Interviewer: What is the target?

Designer: It is a bacterial protein containing a DUF4258 domain. The site spans a helix, several strands and nearby loops. Every structure and binding outcome here is computed rather than measured.

Interviewer: The target sequence is: MFQRRISMEDIRRVLETGEVIEEYPDDTPYPSRLILGWNGTKPLHVVIADNNEDKETIIITAYEPNQNEWESGFKRRKLE

The starting antibody Fv, numbered sequentially along each chain, is: VH: QVQLKESGPGILQPSQTLSLTCSFSGFSPSKSIGFLSWIRQPSGKGLEWLAHILYFNVEDYNPSLKSRLKISKDTSNNQVFLKITSVDTADTATYYCVQSRGIYWGQGTSVTVSS VL: DIVLTQSPGSLAVSLGQRATISCRASESVDKFFSVIHHWYQQKPGQPPKLLIYRLSKLASGIPDRFSGSGSRTDFTLTINPVEADDVATYYCQQQFFDVVTFGAGTKLEIK

Backbone model:
Amino acid sequence: MFQRRISMEDIRRVLETGEVIEEYPDDTPYPSRLILGWNGTKPLHVVIADNNEDKETIIITAYEPNQNEWESGFKRRKLE
Amino acid sequence: QVQLKESGPGILQPSQTLSLTCSFSGFSPSKSIGFLSWIRQPSGKGLEWLAHILYFNVEDYNPSLKSRLKISKDTSNNQVFLKITSVDTADTATYYCVQSRGIYWGQGTSVTVSS
Amino acid sequence: DIVLTQSPGSLAVSLGQRATISCRASESVDKFFSVIHHWYQQKPGQPPKLLIYRLSKLASGIPDRFSGSGSRTDFTLTINPVEADDVATYYCQQQFFDVVTFGAGTKLEIK
């Protein structure tokens, strides 16, 4: 989990206080969302899936967004 | 109607770089997580996960193979690629392109590294 | 990091009987977050086919004589009753975060 040195506590904090910046309602097997949060000045993205049947949250992945792919603030994708 | 089709060299020699292509259709990467994976299976043996890539170029690799693997994508042509450097006979396997964390599988492409 | 141990490595079951396949993780994953556990069936010359996803959910088109159960480190695939079409190798898979692991497989035969 930790190939990227992101702790479970960092992820939990992002889930509690972060901002949903993209939604993927057609993802299978479950809808998913992209959440932006911060560890100090370091931006973190967490992808979660919603299991509406069992009412639980699944962590798909977490990463530090790349400045080459994201505009300042890490909320919007850069145009390519 | 997710469709996945792998292609590769079939046969190559030790020390060469294996290049694989997955051509996909039936989903929109910008409206989904776009999670595509490579999994391999040596003949008569089990399954081994190699790598996956998200739409946003987030890449994860099998830690035991990470130094030899590179996954990439070209979403304008609906393709995902995998390179494995410095192959040897242990890399002989059927290689699968897989979507939605194991829900959709391609038919696989056979690769033999001849000694 | 995580090793999945399937048992048995192979089994022979009479038609109409119950087959039970076990998958055990070498360590428990974080109890706060859910993990992904899948079961696959693979017949010779074919790619694996998803049977059970998320521990216990039947994949589309899979008959309900297949079932999955388990918790934390111990997972079970049950086939009841076993039919001739079930001759195959079965694999468990776990995904937690950025790590995907497969079991070594269990071959099912009809005796």

Would heavy-chain S30→E + S32→D strengthen its grip?

Designer: No, predicted binding stays roughly level, so the start remains the current lead. Both serines only graze the target. The glutamate does no more, and the aspartate puts a negative charge near the target's D27. From here on, residues without a chain label are the target's.

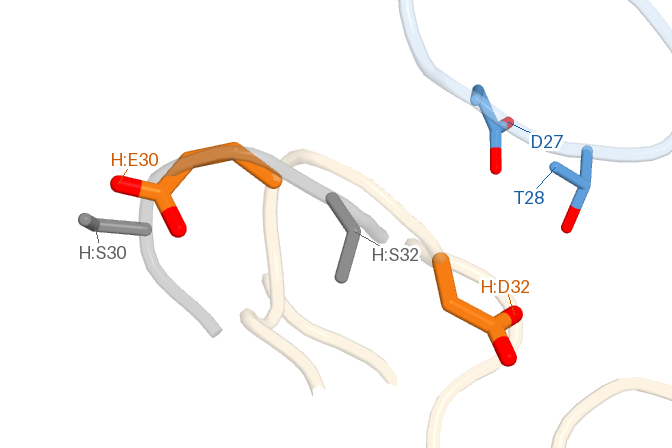
Heavy-chain S30→E + S32→D near D27 and T28, with the old binder overlaid on the new pose, old side chains gray, new ones orange and target residues blue. Only one of the repeated predictions is pictured each time, with dashes for its possible hydrogen bonds; the text follows the consensus of the predictions, so the two can differ.

Interviewer: Should heavy-chain S100→G + light-chain S34→G bind worse than the current lead?

Designer: No, it should bind better, and it becomes the lead. Heavy-chain 100 gives up its hydrogen bond to T28, while light-chain 34 trades contact with I58 for a backbone-to-backbone hydrogen bond with T57. Glycine may let the loop approach that strand more closely, though both substitutions arrive together.

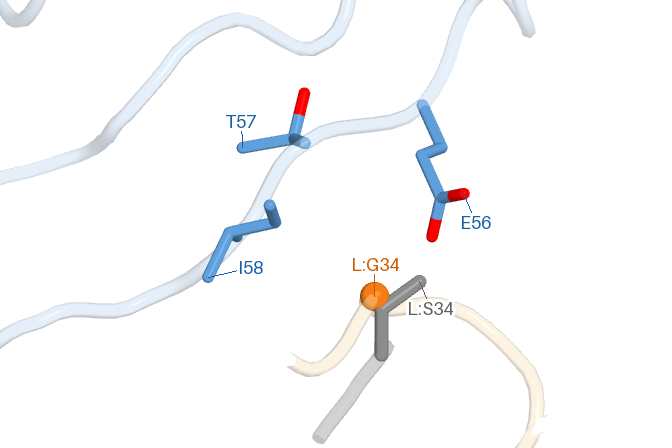
Light-chain S34→G beside E56, T57 and I58.

Interviewer: How does heavy-chain S30→K + S32→T + G100→S alter recognition?

Designer: Predicted recognition is essentially unchanged, so the lead stands. The lysine hydrogen-bonds to R77 through backbone, the threonine still only brushes Y24 and D27, and the restored serine regains T28. This hints that the light-chain glycine mattered more in the previous design.

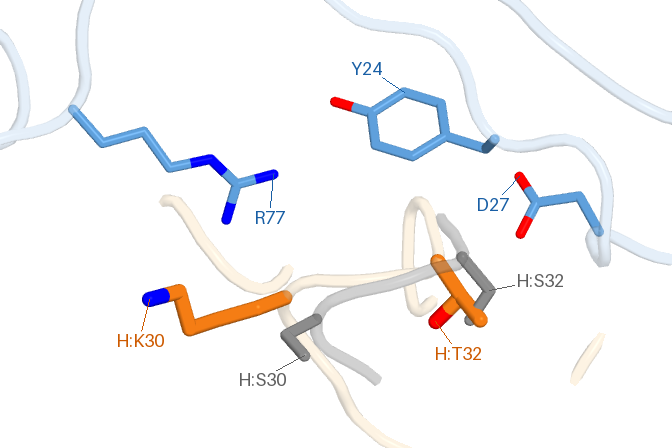
Heavy-chain S30→K + S32→T with Y24, D27 and R77.

Interviewer: Following light-chain F32→E + F33→V, how does the binder compare?

Designer: It is predicted to bind comparably and is not kept. The glutamate forms a salt bridge with R12, where phenylalanine simply rested against it. The valine holds M8 and I59 but loses R12, L15 and T57. Charge pairing may offset the reduced packing.

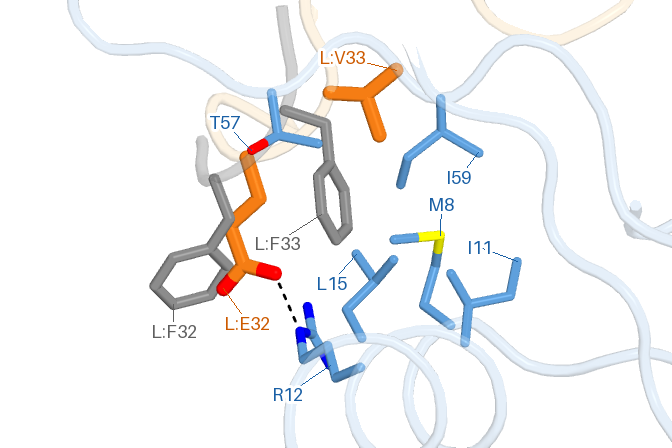
Light-chain F32→E + F33→V with M8, R12, L15, T57 and I59.

Interviewer: Does heavy-chain Y55→W outperform the lead?

Designer: No, they perform alike in the predictions, and tyrosine stays. It lies against R77, whereas tryptophan finds no lasting contact, so that interaction seems dispensable.

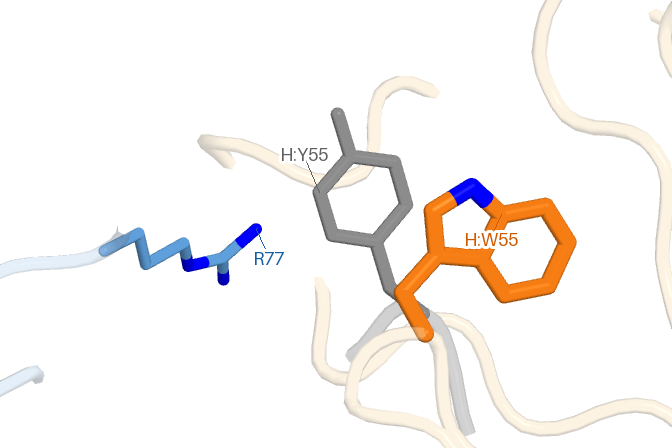
Heavy-chain Y55→W near R77.

Interviewer: Does heavy-chain K31→Y + D60→Y + Y61→D enhance binding?

Designer: No, it reduces predicted binding and is dropped. Heavy-chain 31 remains peripheral. Tyrosine at heavy-chain 60 hydrogen-bonds to T61 and the A62 backbone but sacrifices the salt bridge with R4, and heavy-chain 61 loses its backbone bond to Q3. Those losses near the target's N-terminus may outweigh the gains.

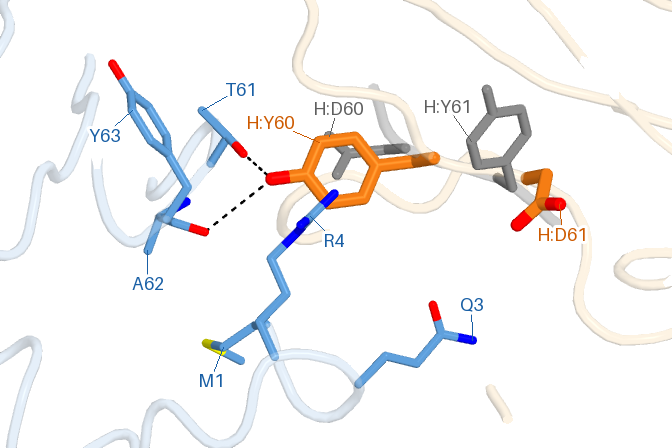
Heavy-chain D60→Y + Y61→D with Q3, R4, T61 and A62.

Interviewer: Would heavy-chain I33→K + G100→Q + light-chain F33→M strengthen the grip?

Designer: No, the modelled grip weakens, so the lead stays. The lysine keeps Y24 but loses V47 and D27, including a backbone hydrogen bond. The glutamine makes no stable contact, and the methionine retains only M8 and I59. Packing thins on both chains, so no single substitution can be blamed.

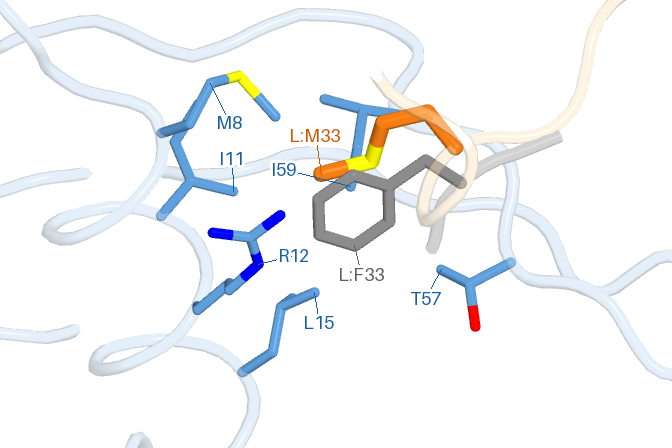
Light-chain F33→M with M8, R12, L15, T57 and I59.

Interviewer: Should heavy-chain F56→P bind worse than the lead?

Designer: No, it should bind about the same, and it is not adopted. Phenylalanine sits against W70 and R77, while proline merely skims Y63, E69 and R77. New contacts with T61 from heavy-chain L54 and light-chain F97 may compensate.

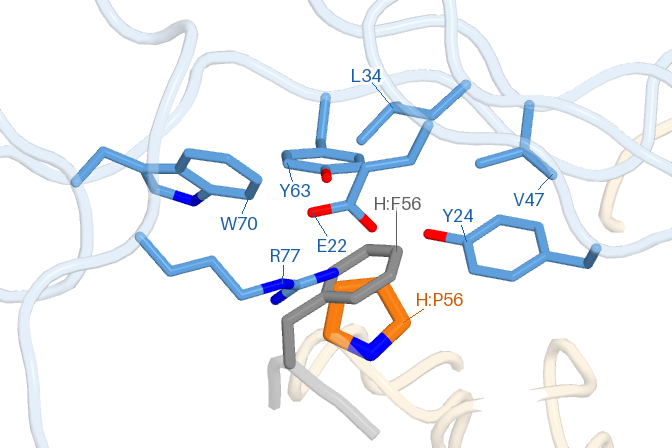
Heavy-chain F56→P with Y63, W70 and R77.

Interviewer: How does heavy-chain K31→L + L54→V + R101→K alter recognition?

Designer: Predicted recognition worsens, and the lead holds. The first two positions have little contact before or after. The arginine lies against P29 and I60, whereas lysine forms a salt bridge with D27 and a hydrogen bond to the T28 backbone. Light-chain contacts with P29 and Y30 also drop away, so the polar gains may not repay the lost packing.

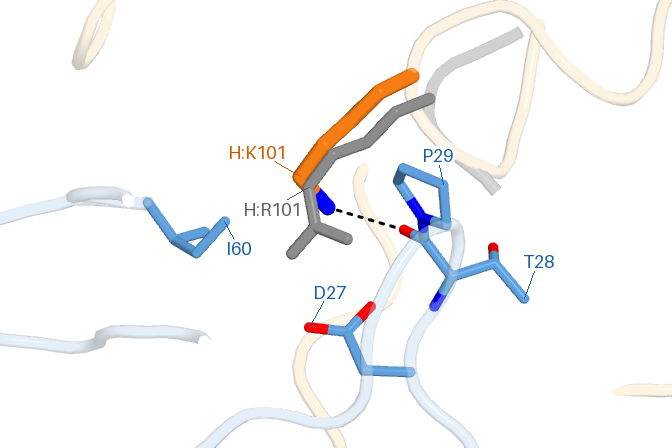
Heavy-chain R101→K with D27, T28, P29 and I60.

Interviewer: Following light-chain F97→R, how does the binder compare?

Designer: It is predicted to bind far worse and is discarded. Phenylalanine nestles among M1, F2, M8 and I59. Arginine yields no reliable pose, so its contacts cannot be read, but a charge plausibly fits poorly in such nonpolar surroundings.

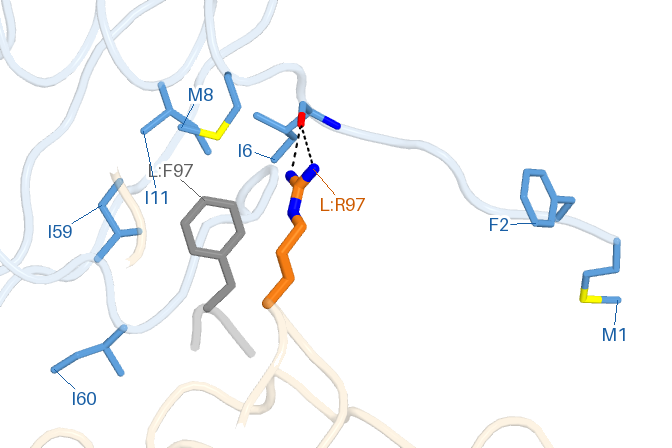
Light-chain F97→R with M1, F2, M8 and I59.

Interviewer: Does light-chain F97→A outperform the lead?

Designer: Yes, it does in the predictions, and it becomes the lead. Alanine keeps only M1 of the ring's packing partners, but its backbone now hydrogen-bonds to that of I59. The benefit may come from this pairing with the strand, achieved without bringing in a charge.

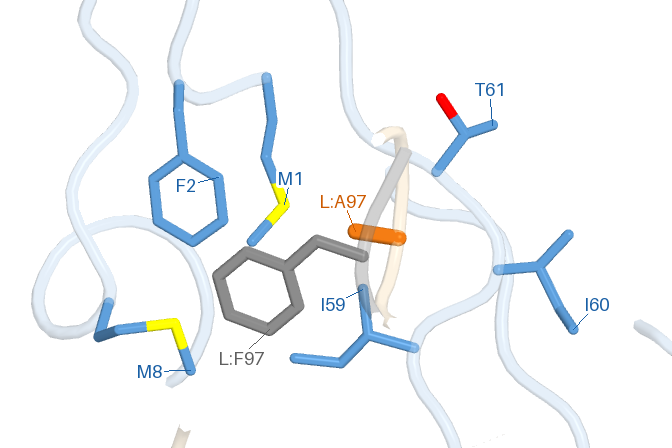
Light-chain F97→A with M1, F2, M8 and I59.

Interviewer: Does heavy-chain Y55→H + Y61→S + light-chain F96→A enhance binding?

Designer: No, predicted binding falls sharply, and the design is dropped. The histidine touches Y24 and hydrogen-bonds to R77 but loses tyrosine's bond to E80. The serine loses the backbone bond to Q3, the alanine abandons F2 and M8, and the pose shifts. Loosening the hold on the target's N-terminal region is a plausible cause, though the effects cannot be separated.

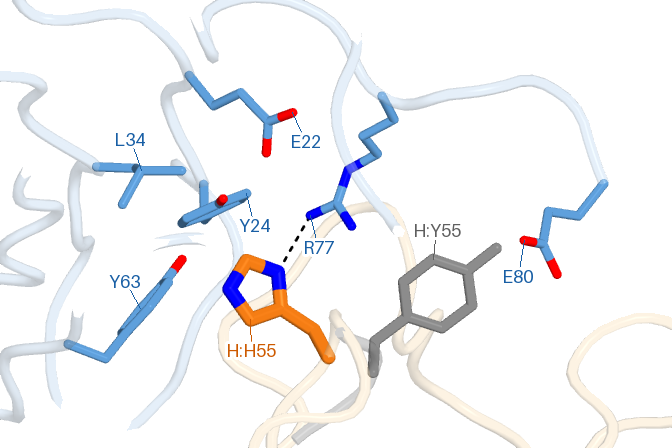
Heavy-chain Y55→H with Y24, R77 and E80.

Interviewer: Would heavy-chain Y104→W + light-chain F33→V strengthen the grip?

Designer: No, the predicted grip is much weaker, so the lead stays. Either aromatic at heavy-chain 104 only grazes T28. The valine again gives up R12, L15 and T57, and light-chain A97 loses its backbone bond to I59. Valine was tolerated earlier alongside light-chain E32, so it may cost more in this setting, or the tryptophan may disturb the loops.

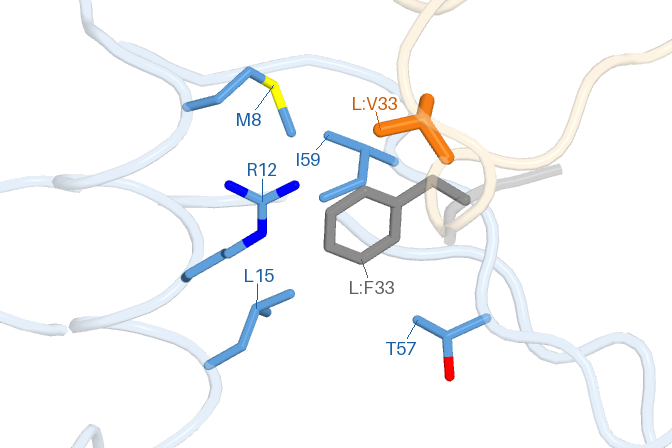
Light-chain F33→V with M8, R12, L15, T57 and I59.

Interviewer: Should heavy-chain S32→T + I33→A + F56→W bind worse than the lead?

Designer: No, it should bind better, and it takes over as the lead. The threonine hydrogen-bonds to D27, and the alanine gives up V47 but keeps Y24 and adds a backbone bond to D27. The tryptophan retains W70 and R77, loses E69, and reaches Y24 and Y63, hydrogen-bonding to the latter. Its broad ring and NH group seem suited to this aromatic patch, but the credit belongs to the set.

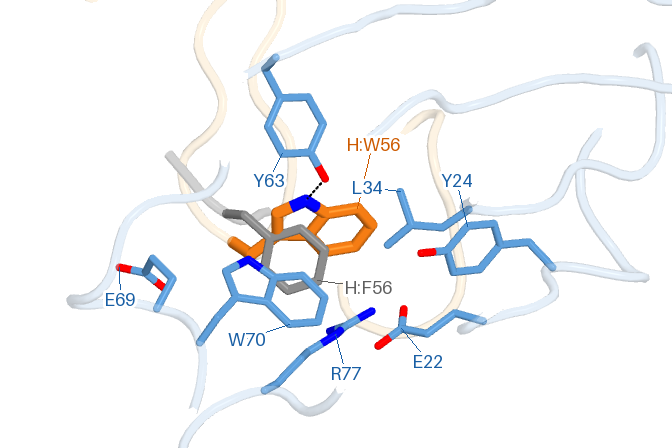
Heavy-chain F56→W with Y24, Y63, W70 and R77.

Interviewer: How does light-chain G34→F alter recognition?

Designer: Predicted recognition worsens, so glycine stays. The backbone bond with T57 disappears and the ring finds no steady partner. Nearby, light-chain D30 and F33 both lose R12. Since serine also lacked the T57 bond, this position seems to work best without a side chain.

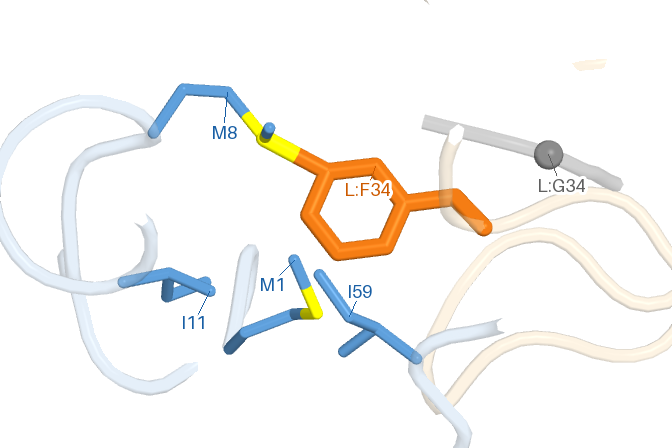
Light-chain G34→F near M1, M8, I11 and I59, with the old binder overlaid on the new pose.

Interviewer: Following light-chain A97→F, how does the binder compare?

Designer: It is predicted to bind comparably, and alanine stays. Phenylalanine trades F2 for M8 and this time keeps the backbone bond with I59. That suggests the bond matters more than small size itself.

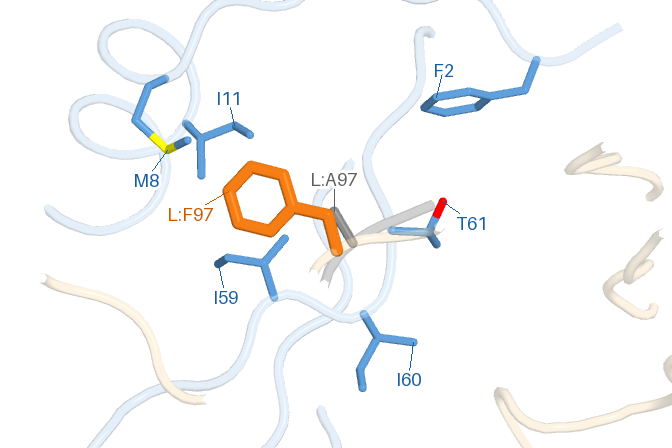
Light-chain A97→F with F2, M8 and I59.

Interviewer: Which design is best overall?

Designer: The one carrying heavy-chain S32→T + I33→A + F56→W + S100→G and light-chain S34→G + F97→A. It is predicted to bind far better than the start, with a confidently modelled interface. Its sequence is: VH: QVQLKESGPGILQPSQTLSLTCSFSGFSPSKTAGFLSWIRQPSGKGLEWLAHILYWNVEDYNPSLKSRLKISKDTSNNQVFLKITSVDTADTATYYCVQGRGIYWGQGTSVTVSS VL: DIVLTQSPGSLAVSLGQRATISCRASESVDKFFGVIHHWYQQKPGQPPKLLIYRLSKLASGIPDRFSGSGSRTDFTLTINPVEADDVATYYCQQQFADVVTFGAGTKLEIK

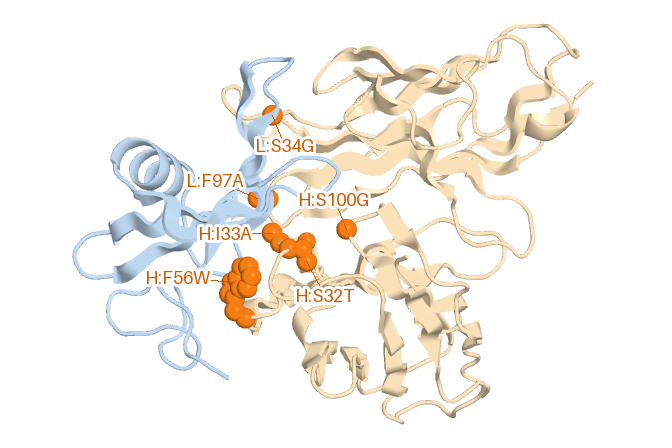
The whole final complex, with the target pale blue, the binder pale orange and side chains that differ from the start shown as orange spheres.

Interviewer: What does this target want from a binder?

Designer: The predictions favor backbone pairing with T57 and I59, through glycine at light-chain 34 and alanine or phenylalanine at light-chain 97. Around these, the best design covers the nonpolar surface near M8 with light-chain F33 and F96.

On the heavy chain, they favor T32 and A33 bonding to D27, together with W56 among Y24, Y63, W70 and R77. Heavy-chain D60 pairing with R4 and heavy-chain R101 lying against I60 look worth keeping, though each was changed only alongside other substitutions.

They disfavor arginine at light-chain 97, bulk at light-chain 34, and combinations that give up nonpolar packing or the hold on the target's N-terminus, even when new polar contacts appear.